Design review of a minibinder against a DUF2513 domain-containing protein

The target is a DUF2513 domain-containing protein from Eubacteriales, possibly a single domain of it: MKRNFDLIRHILLKIEESDSERMTIDDFVTDEYSPKEISFHIRLLLDVNYIEATSIRTLGSPFEEFIVQRITMFGYEYLDSVRDPKIWTETKAKLQKATSSVSLEIVKSVATKIISGMLGI

The starting design is an 85-residue minibinder: GFFYGVEIEKGNNTWVIAAIHDSETNELLALELEHNGEKLDPDDYDITFEIERLKDKKIKVTMTIIDKDGKETVLDYIADIHEIQ

Computed backbone of the complex, before any changes:
Amino acid sequence: MKRNFDLIRHILLKIEESDSERMTIDDFVTDEYSPKEISFHIRLLLDVNYIEATSIRTLGSPFEEFIVQRITMFGYEYLDSVRDPKIWTETKAKLQKATSSVSLEIVKSVATKIISGMLGI
Amino acid sequence: GFFYGVEIEKGNNTWVIAAIHDSETNELLALELEHNGEKLDPDDYDITFEIERLKDKKIKVTMTIIDKDGKETVLDYIADIHEIQ
Repeated sequence: MKRNFDLIRHILLKIEESDSERMTIDDFVTDEYSPKEISFHIRLLLDVNYIEATSIRTLGSPFEEFIVQRITMFGYEYLDSVRDPKIWTETKAKLQKATSSVSLEIVKSVATKIISGMLGI
Repeated sequence: GFFYGVEIEKGNNTWVIAAIHDSETNELLALELEHNGEKLDPDDYDITFEIERLKDKKIKVTMTIIDKDGKETVLDYIADIHEIQ
């Protein structure tokens, strides 16, 4: 499954919007995103320490389940760089020219540079 | 009744829970419990369950474990349930 940076941004925004420290995969499901895709991206965010979550492997489930608690400091630094819709649109446009897959750190760096340009610093 | 088995991972802690509950009352009928690879004897603890039924034969569980010193551990998890007669 390919990384979907729109879904990563969606997950982080939904966690920030929620007052719950016990979000499940179903809290992130939309017409655009399946439970399996969400599970894959929550695993990615947990592995890079952008969120805190409990991981559950249960008998009979085709994908990993989660109880999502919060965004970490590292997760907020990323989210702050990409949260603005205009910044995010421009960030994606610049990343579209990449010839290979990019990391979350590269996405953050591009978004931060666009923000700095708009502020004149 | 119904049963489930889960492996729960948070930080450096891994829990393995296999449980059977009464389908009508949710009363615990059998429990196997491991923490970080060590089997725990359920009789050494006060253990309670809060169970919420979800769609698609899933449950959301809050399990509270109190040891003899009064130390409380709370585990939150999702499990797929399987019916038994």

The site centers on a target strand and the loop that follows it, from Ala53 to Ser61. The binder's first strand pairs with this stretch through main-chain hydrogen bonds, with binder Gly5, Glu7 and Glu9 meeting target Leu59, Arg57 and Ser55, respectively. Alongside them, binder Val6 rests on target Ile56 and Thr58, binder Ile8 on target Ile56, and binder Lys10 on target Thr54.

The binder's fifth and sixth strands widen the interface. Binder Tyr77 also meets target Ile56, while binder Ile78 lies against a patch formed by target Thr24, Glu65 and Ile67. Salt bridges join binder Lys58 to target Glu65 and binder Asp76 to target Arg22, and binder Asp80 and His82 reach the target loop around Leu59. All structures and outcomes here are computed predictions, and none has been confirmed by experiment.

Each trial makes a mutation in the binder and is compared with the working design, meaning the best design up to that point.

Trial 1 makes Ala79→Gly in the sixth strand, and predicted binding to the target is reduced. The alanine only grazes target Thr58, and the glycine has no consistent contact. The larger changes are in the binder's first strand, where Gly5 loses its main-chain hydrogen bond with target Leu59, Val6 comes off target Thr58, and Ile8 comes off target Ile56. Glycine removes a methyl group and frees the backbone, so the alanine may help hold the binder in a shape that seats the first strand. Ala79 stays.

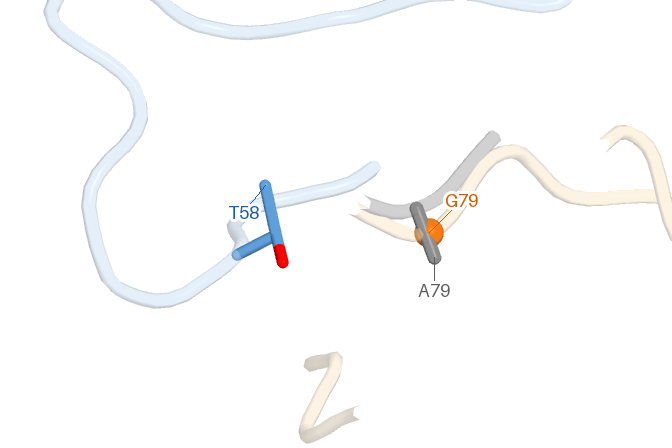
Ala79→Gly beside target Thr58, with the old side chain in gray, the new one in orange and the target's residues in blue. These views use one predicted model apiece and draw its polar contacts as dashes; the description keeps to bonds found in a majority of the models.

In trial 2, the Ile78→Gly variant has lower predicted affinity than the working design. The branched side chain of this sixth-strand isoleucine covers target Thr24, Glu65 and Ile67, whereas glycine leaves only faint contact with target Ile56 and Thr58. The salt bridge from binder Lys58 to target Glu65 goes too, as do the packing of binder Val6 on target Ile56 and the hydrogen bond from binder His82 to target Leu59. Binder Glu9 gains a salt bridge with target Arg43 but also comes near the like charge of target Glu64. Such scattered changes suggest that the binder shifts when the patch is uncovered. Ile78 is retained.

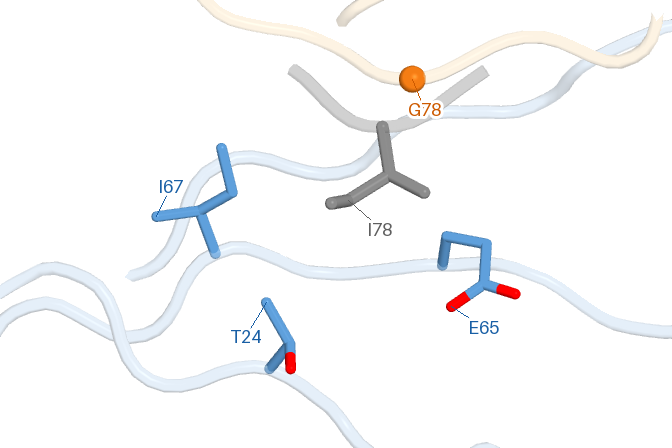
Ile78→Gly, shown with target Thr24, Glu65 and Ile67.

With Asp80→Thr installed in the sixth strand in trial 3, the design is expected to be a better binder. The aspartate lies against target Thr58 and Ser61, hydrogen bonds to the backbone of Ser61, and uses its own backbone to bond to Thr58. Threonine keeps only that last bond, so the contacts do not explain the gain. Possibly the β-branched threonine suits a strand better, or it avoids the cost of stripping water from a charged group at the interface. Thr80 enters the working design.

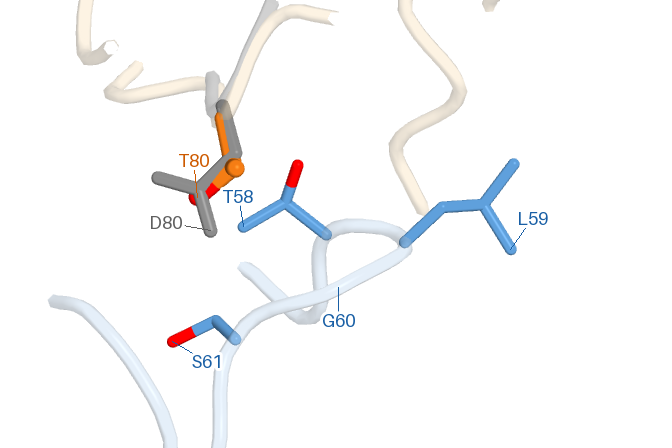
Asp80→Thr, shown with target Thr58, Leu59, Gly60 and Ser61.

Bearing Lys55→Leu in its fourth strand, the binder of trial 4 is predicted to bind with about the same strength. The lysine has only a glancing contact with target Asp26, and the leucine finds no lasting partner. Although lysine and aspartate carry opposite charges, this loose pairing appears to contribute little. The working design keeps Lys55.

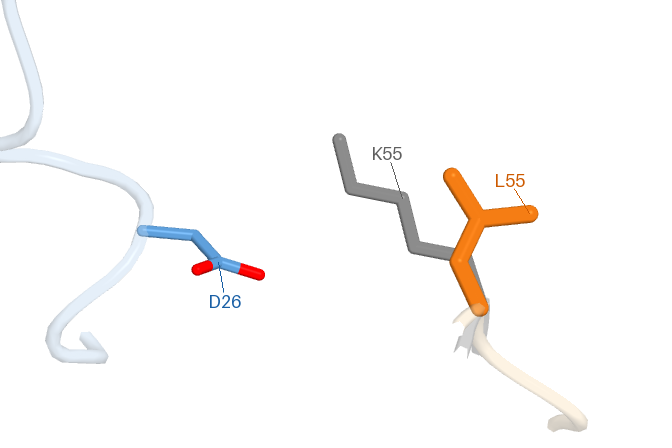
Lys55→Leu, shown with target Asp26.

Trial 5 gives the binder Ala79→Arg, and it is a far weaker predicted hit than the working design. Where alanine sits lightly against target Thr58, the arginine variant cannot be placed on the target with confidence, so there are no new contacts to interpret. A reasonable inference is that a long, charged side chain does not fit the space a methyl group occupies. The mutation is dropped.

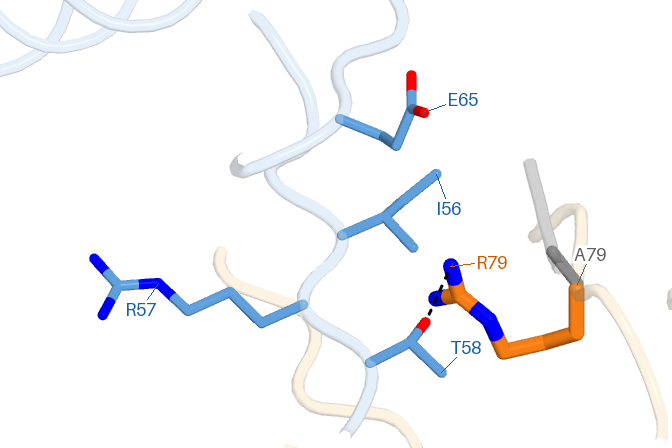
Ala79→Arg, shown with target Ile56, Arg57, Thr58 and Glu65.

In trial 6, Glu9→Ala in the first strand is neutral for modelled binding. Both residues make the same main-chain hydrogen bond with target Ser55, an interaction that needs no particular side chain. Neighboring binder Lys10 picks up a hydrogen bond to target Gln69, without evident benefit. Glu9 remains in the working design.

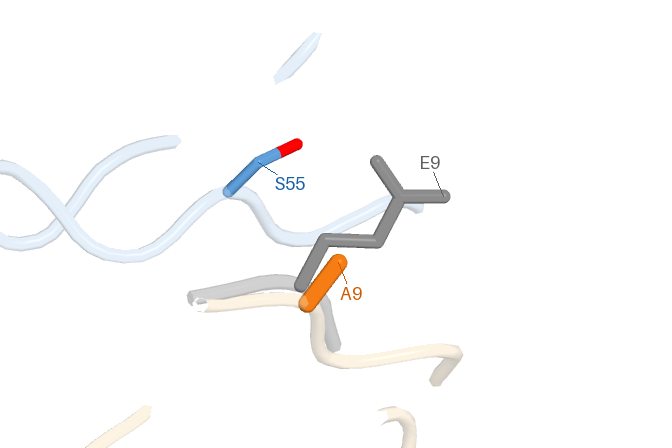
Ala in place of binder Glu9, shown with target Ser55.

After Glu9→Asp in trial 7, predicted binding is essentially unchanged. Aspartate keeps the negative charge on a shorter side chain, and the backbone pairing with target Ser55 persists. Together with the alanine result, this suggests that neither reach nor charge matters much here. The mutation is not carried forward.

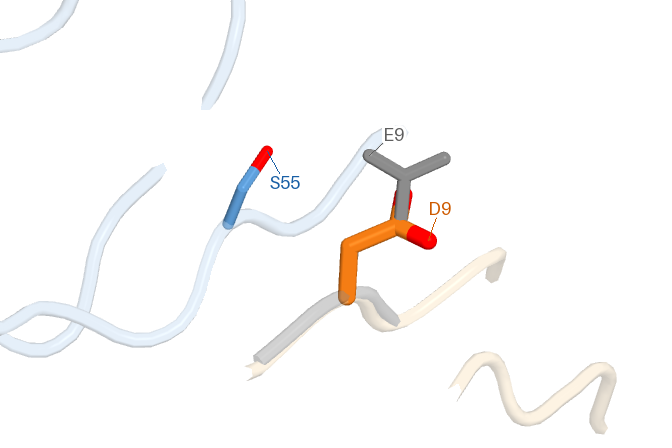
Glu9→Asp, shown with target Ser55.

The Lys60→Phe variant of trial 8 has higher computed affinity than the working design. From the fifth strand, the lysine hydrogen bonds to the backbone of target Arg22 and leans on target Thr24. Phenylalanine gives up the hydrogen bond and lies against target Arg22, Thr24 and Ile67, adjoining the surface that binder Ile78 covers. Elsewhere, binder Asp76 loses its packing on target Arg22 and Ile67, and binder Glu9 gains a salt bridge with target Arg57. The likely source of the gain is the ring, which can bury the nonpolar parts of threonine, isoleucine and arginine without bringing a positive charge near the last of these. Phe60 joins Thr80 in the working design.

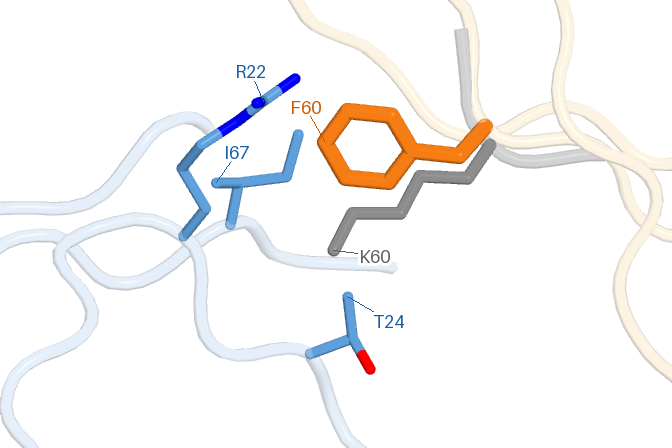
Lys60→Phe, shown with target Arg22, Thr24 and Ile67.

With Lys55→Glu in place in trial 9, the design is predicted to be a roughly equivalent binder. The lysine's slight contact with target Asp26 disappears, and the glutamate makes no stable contact of its own. The salt bridge between binder Glu9 and target Arg57 is also lost. Since both removing and reversing the charge are tolerated, binder position 55 seems to lie outside the productive interface. Lys55 stays.

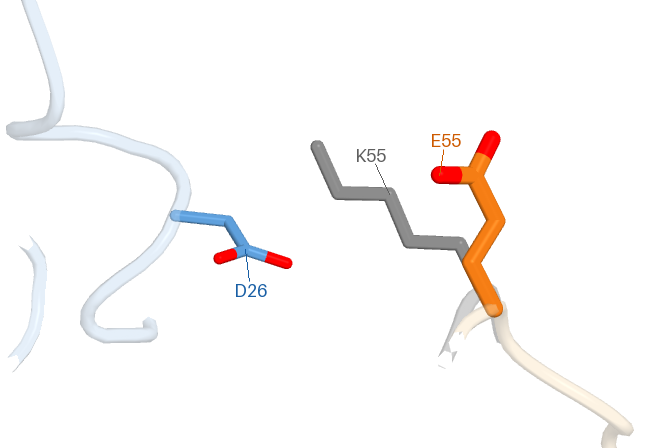
Lys55→Glu, shown with target Asp26.

Carrying Ile78→Gln, the binder of trial 10 is predicted to bind much less strongly. Glutamine only brushes target Thr24, Glu65 and Ile67, where isoleucine fits closely, and it is just as loose against target Ile56. Binder Phe60 comes away from target Thr24, binder Ile8 leaves target Ile56, and binder Glu9 loses its salt bridge with target Arg57. Glutamine is similar in size to isoleucine, so the patch appears to need nonpolar character or a branched shape as well as bulk. The working design is unchanged.

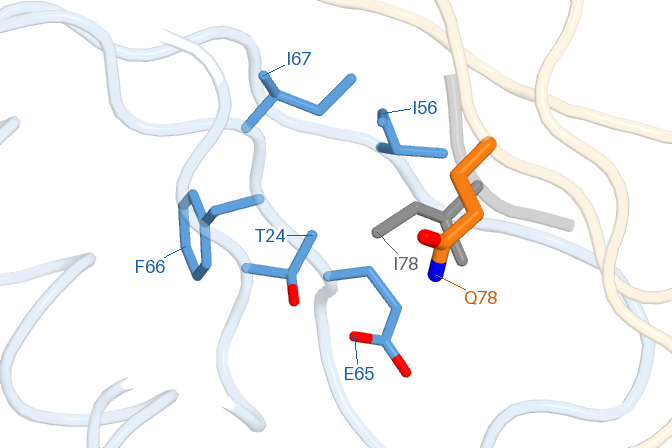
Ile78→Gln, shown with target Thr24, Ile56, Glu65, Phe66 and Ile67.

In trial 11, the binder with Ile78→Ala is a far weaker predicted hit than the working design. Alanine gives up the packing on target Thr24, Glu65 and Ile67 and merely skims target Ile56 and Thr58. Again binder Ile8 loses target Ile56 and binder Phe60 loses target Thr24, while binder Glu9 trades target Arg57 for target Arg43 as its salt-bridge partner. A small nonpolar group is apparently not enough. Glycine, glutamine and alanine all point to Ile78 as an anchor that also supports the packing around it, and it is kept.

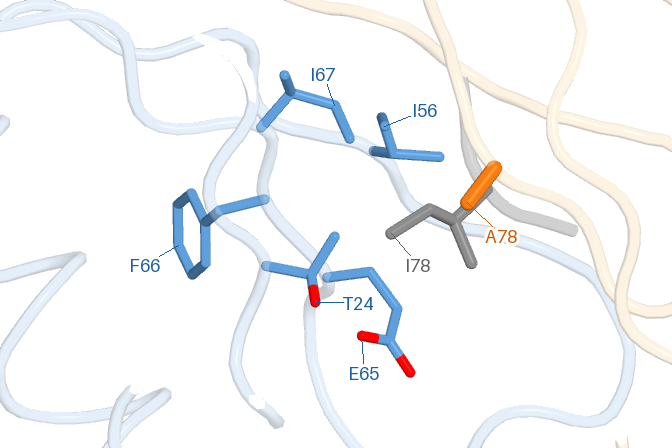
Ile78→Ala, shown with target Thr24, Ile56, Glu65, Phe66 and Ile67.

In trial 12, Ala79→Asn greatly hinders predicted binding. Asparagine turns the alanine's light touch on target Thr58 into a hydrogen bond, and binder Glu9 gains a salt bridge with target Arg43. However, binder Val6, Ile8 and Phe60 lose their packing on target Thr58, Ile56 and Thr24, respectively. The new polar contacts seem a poor exchange for that close fit. Read with glycine and arginine, the result suggests that position 79 needs a small side chain without glycine's flexibility. Ala79 is retained.

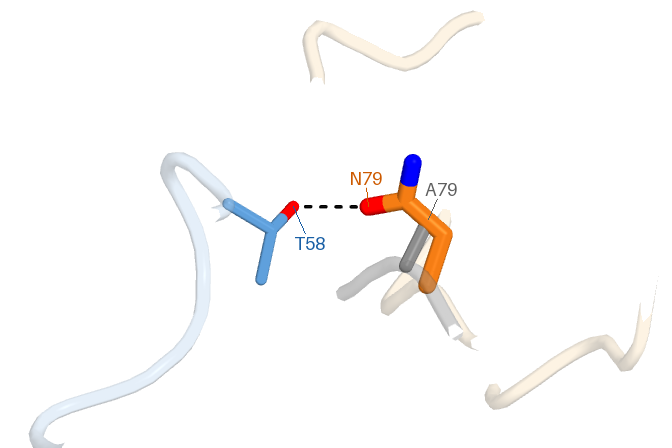
Ala79→Asn, shown with target Thr58.

Modelled binding after Glu9→Val, in trial 13, is about the same. In the current working design, the glutamate has a salt bridge with target Arg57 as well as its main-chain bond with target Ser55. Valine keeps only the main-chain bond. The salt bridge therefore appears dispensable, as is common for charge pairs that must compete with water. Valine is not adopted.

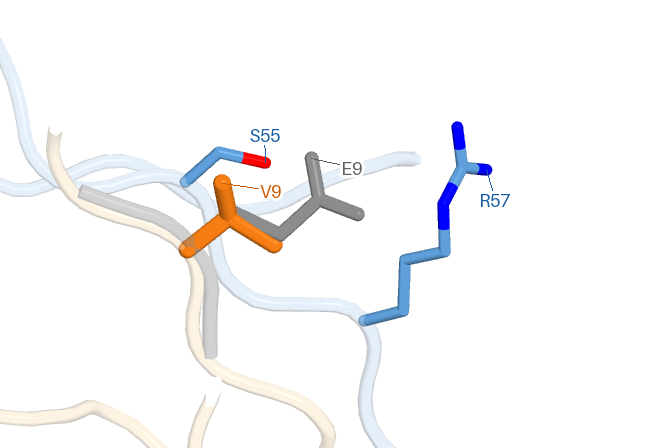
Glu9→Val, shown with target Ser55 and Arg57.

Trial 14's variant, Glu9→Asn, has a predicted affinity similar to that of the working design. The neutral amide likewise gives up the salt bridge with target Arg57, while the backbone stays paired with target Ser55. Alanine, aspartate, valine and asparagine all behave much like glutamate, which implies that this position contributes mainly through its backbone. Glu9 stays.

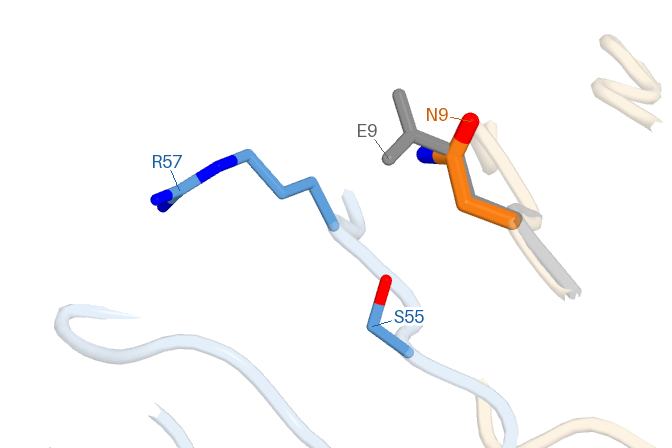
Glu9→Asn, shown with target Ser55 and Arg57.

With Gly5→Tyr installed in the first strand in trial 15, the design is expected to be a stronger binder. Glycine offers only backbone hydrogen bonds, to target Thr58 and Leu59. Tyrosine preserves these and lays its side chain against Leu59. Binder Thr80 also settles onto target Gly60, while the salt bridge from binder Glu9 to target Arg57 is lost. The gain plausibly comes from the ring covering a hydrophobic loop residue, and replacing glycine may also steady the strand. Tyr5 joins Phe60 and Thr80 in the working design.

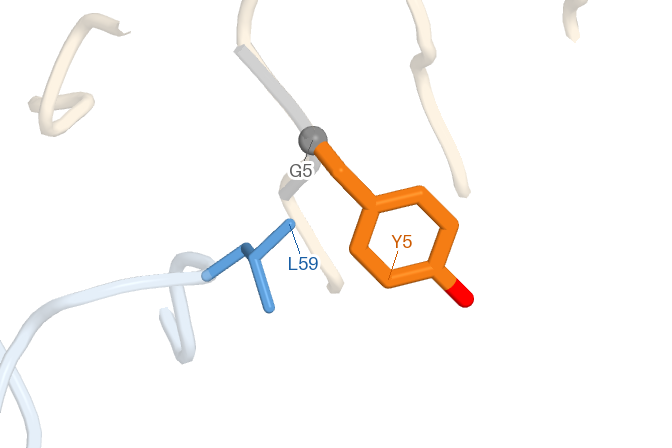
Gly5→Tyr, shown with target Leu59.

Bearing Leu28→Pro, the binder of trial 16 is computed to bind about as strongly as before. This position is in a binder loop, and neither residue makes sustained contact with the target. Proline restricts the backbone, but the loop seems to accept it without consequence for the interface. The working design keeps Leu28.

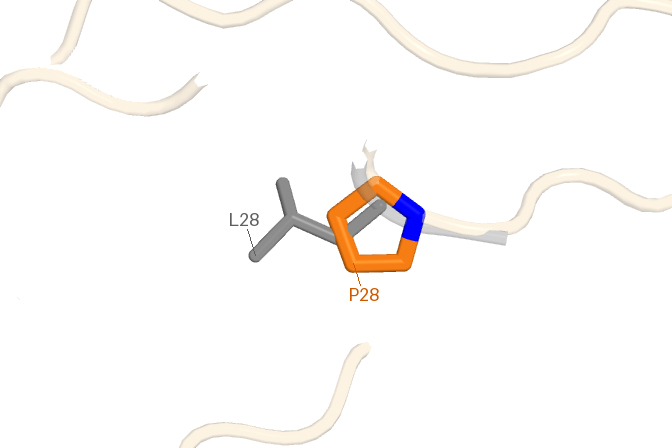
Leu28→Pro, with no target residue near enough to be drawn.

In trial 17, the binder with Lys10→Arg is predicted to be a hit comparable to the working design. Both side chains extend from the first strand to rest on target Thr54. Each is long and positively charged, and arginine's larger head group adds no new contact, which may be why the exchange matters so little. Lys10 remains.

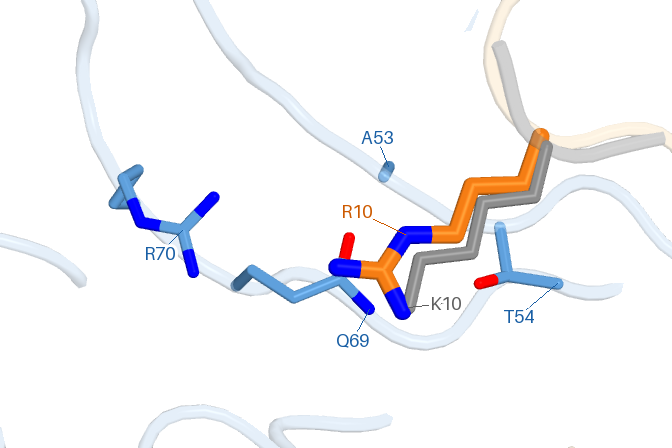
Lys10→Arg, shown with target Ala53, Thr54, Gln69 and Arg70.

In trial 18, Tyr77→Phe in the sixth strand is neutral for predicted binding. Either ring sits against target Ile56, so the contact seems to depend on the aromatic surface, with little help from the tyrosine hydroxyl. Tyr77 is kept.

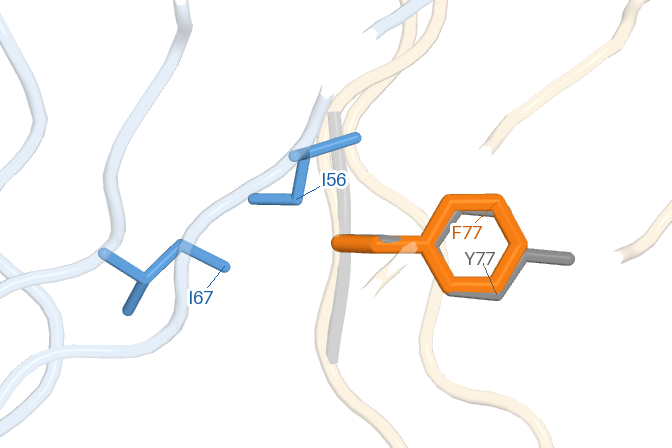
Tyr77→Phe, shown with target Ile56 and Ile67.

The best design overall carries Gly5→Tyr, Lys60→Phe and Asp80→Thr. It is predicted to bind far better than the starting design, and its interface is modelled with confidence. Its sequence is: GFFYYVEIEKGNNTWVIAAIHDSETNELLALELEHNGEKLDPDDYDITFEIERLKDKKIFVTMTIIDKDGKETVLDYIATIHEIQ

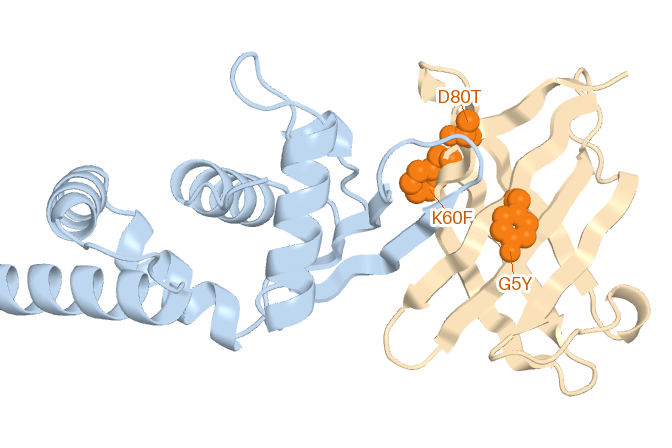
The whole final complex, with the target in pale blue, the binder in pale orange and the side chains that differ from the start as orange spheres.

Against this target, the predictions favor a binder that pairs a strand with target Ser55 through Leu59 and surrounds that pairing with close, largely nonpolar packing. Binder positions 5, 7 and 9 supply the main-chain hydrogen bonds, while binder Val6, Ile8 and an aromatic ring at position 77 cover target Ile56. The patch of target Thr24, Glu65 and Ile67 is best served by a branched hydrophobic residue, isoleucine, at binder position 78. Aromatic side chains are favored at binder position 60, where phenylalanine meets target Arg22, Thr24 and Ile67, and at position 5, where tyrosine meets target Leu59. Among the residues tried, alanine is preferred at binder position 79 and threonine at position 80.

The final model also has salt bridges from binder Lys58 to target Glu65 and from binder Asp76 to target Arg22, along with hydrogen bonds from binder Thr62 to target Arg22 and from binder His82 to the backbone of target Leu59, though no trial tests these directly. The mutations tried at binder positions 9, 10, 28, 55 and 77 make little predicted difference. The predictions argue against shrinking Ile78 or making it polar, against replacing Ala79 with glycine or a larger polar residue, and against accepting a new hydrogen bond or salt bridge at the cost of packing on target Ile56 and Thr24.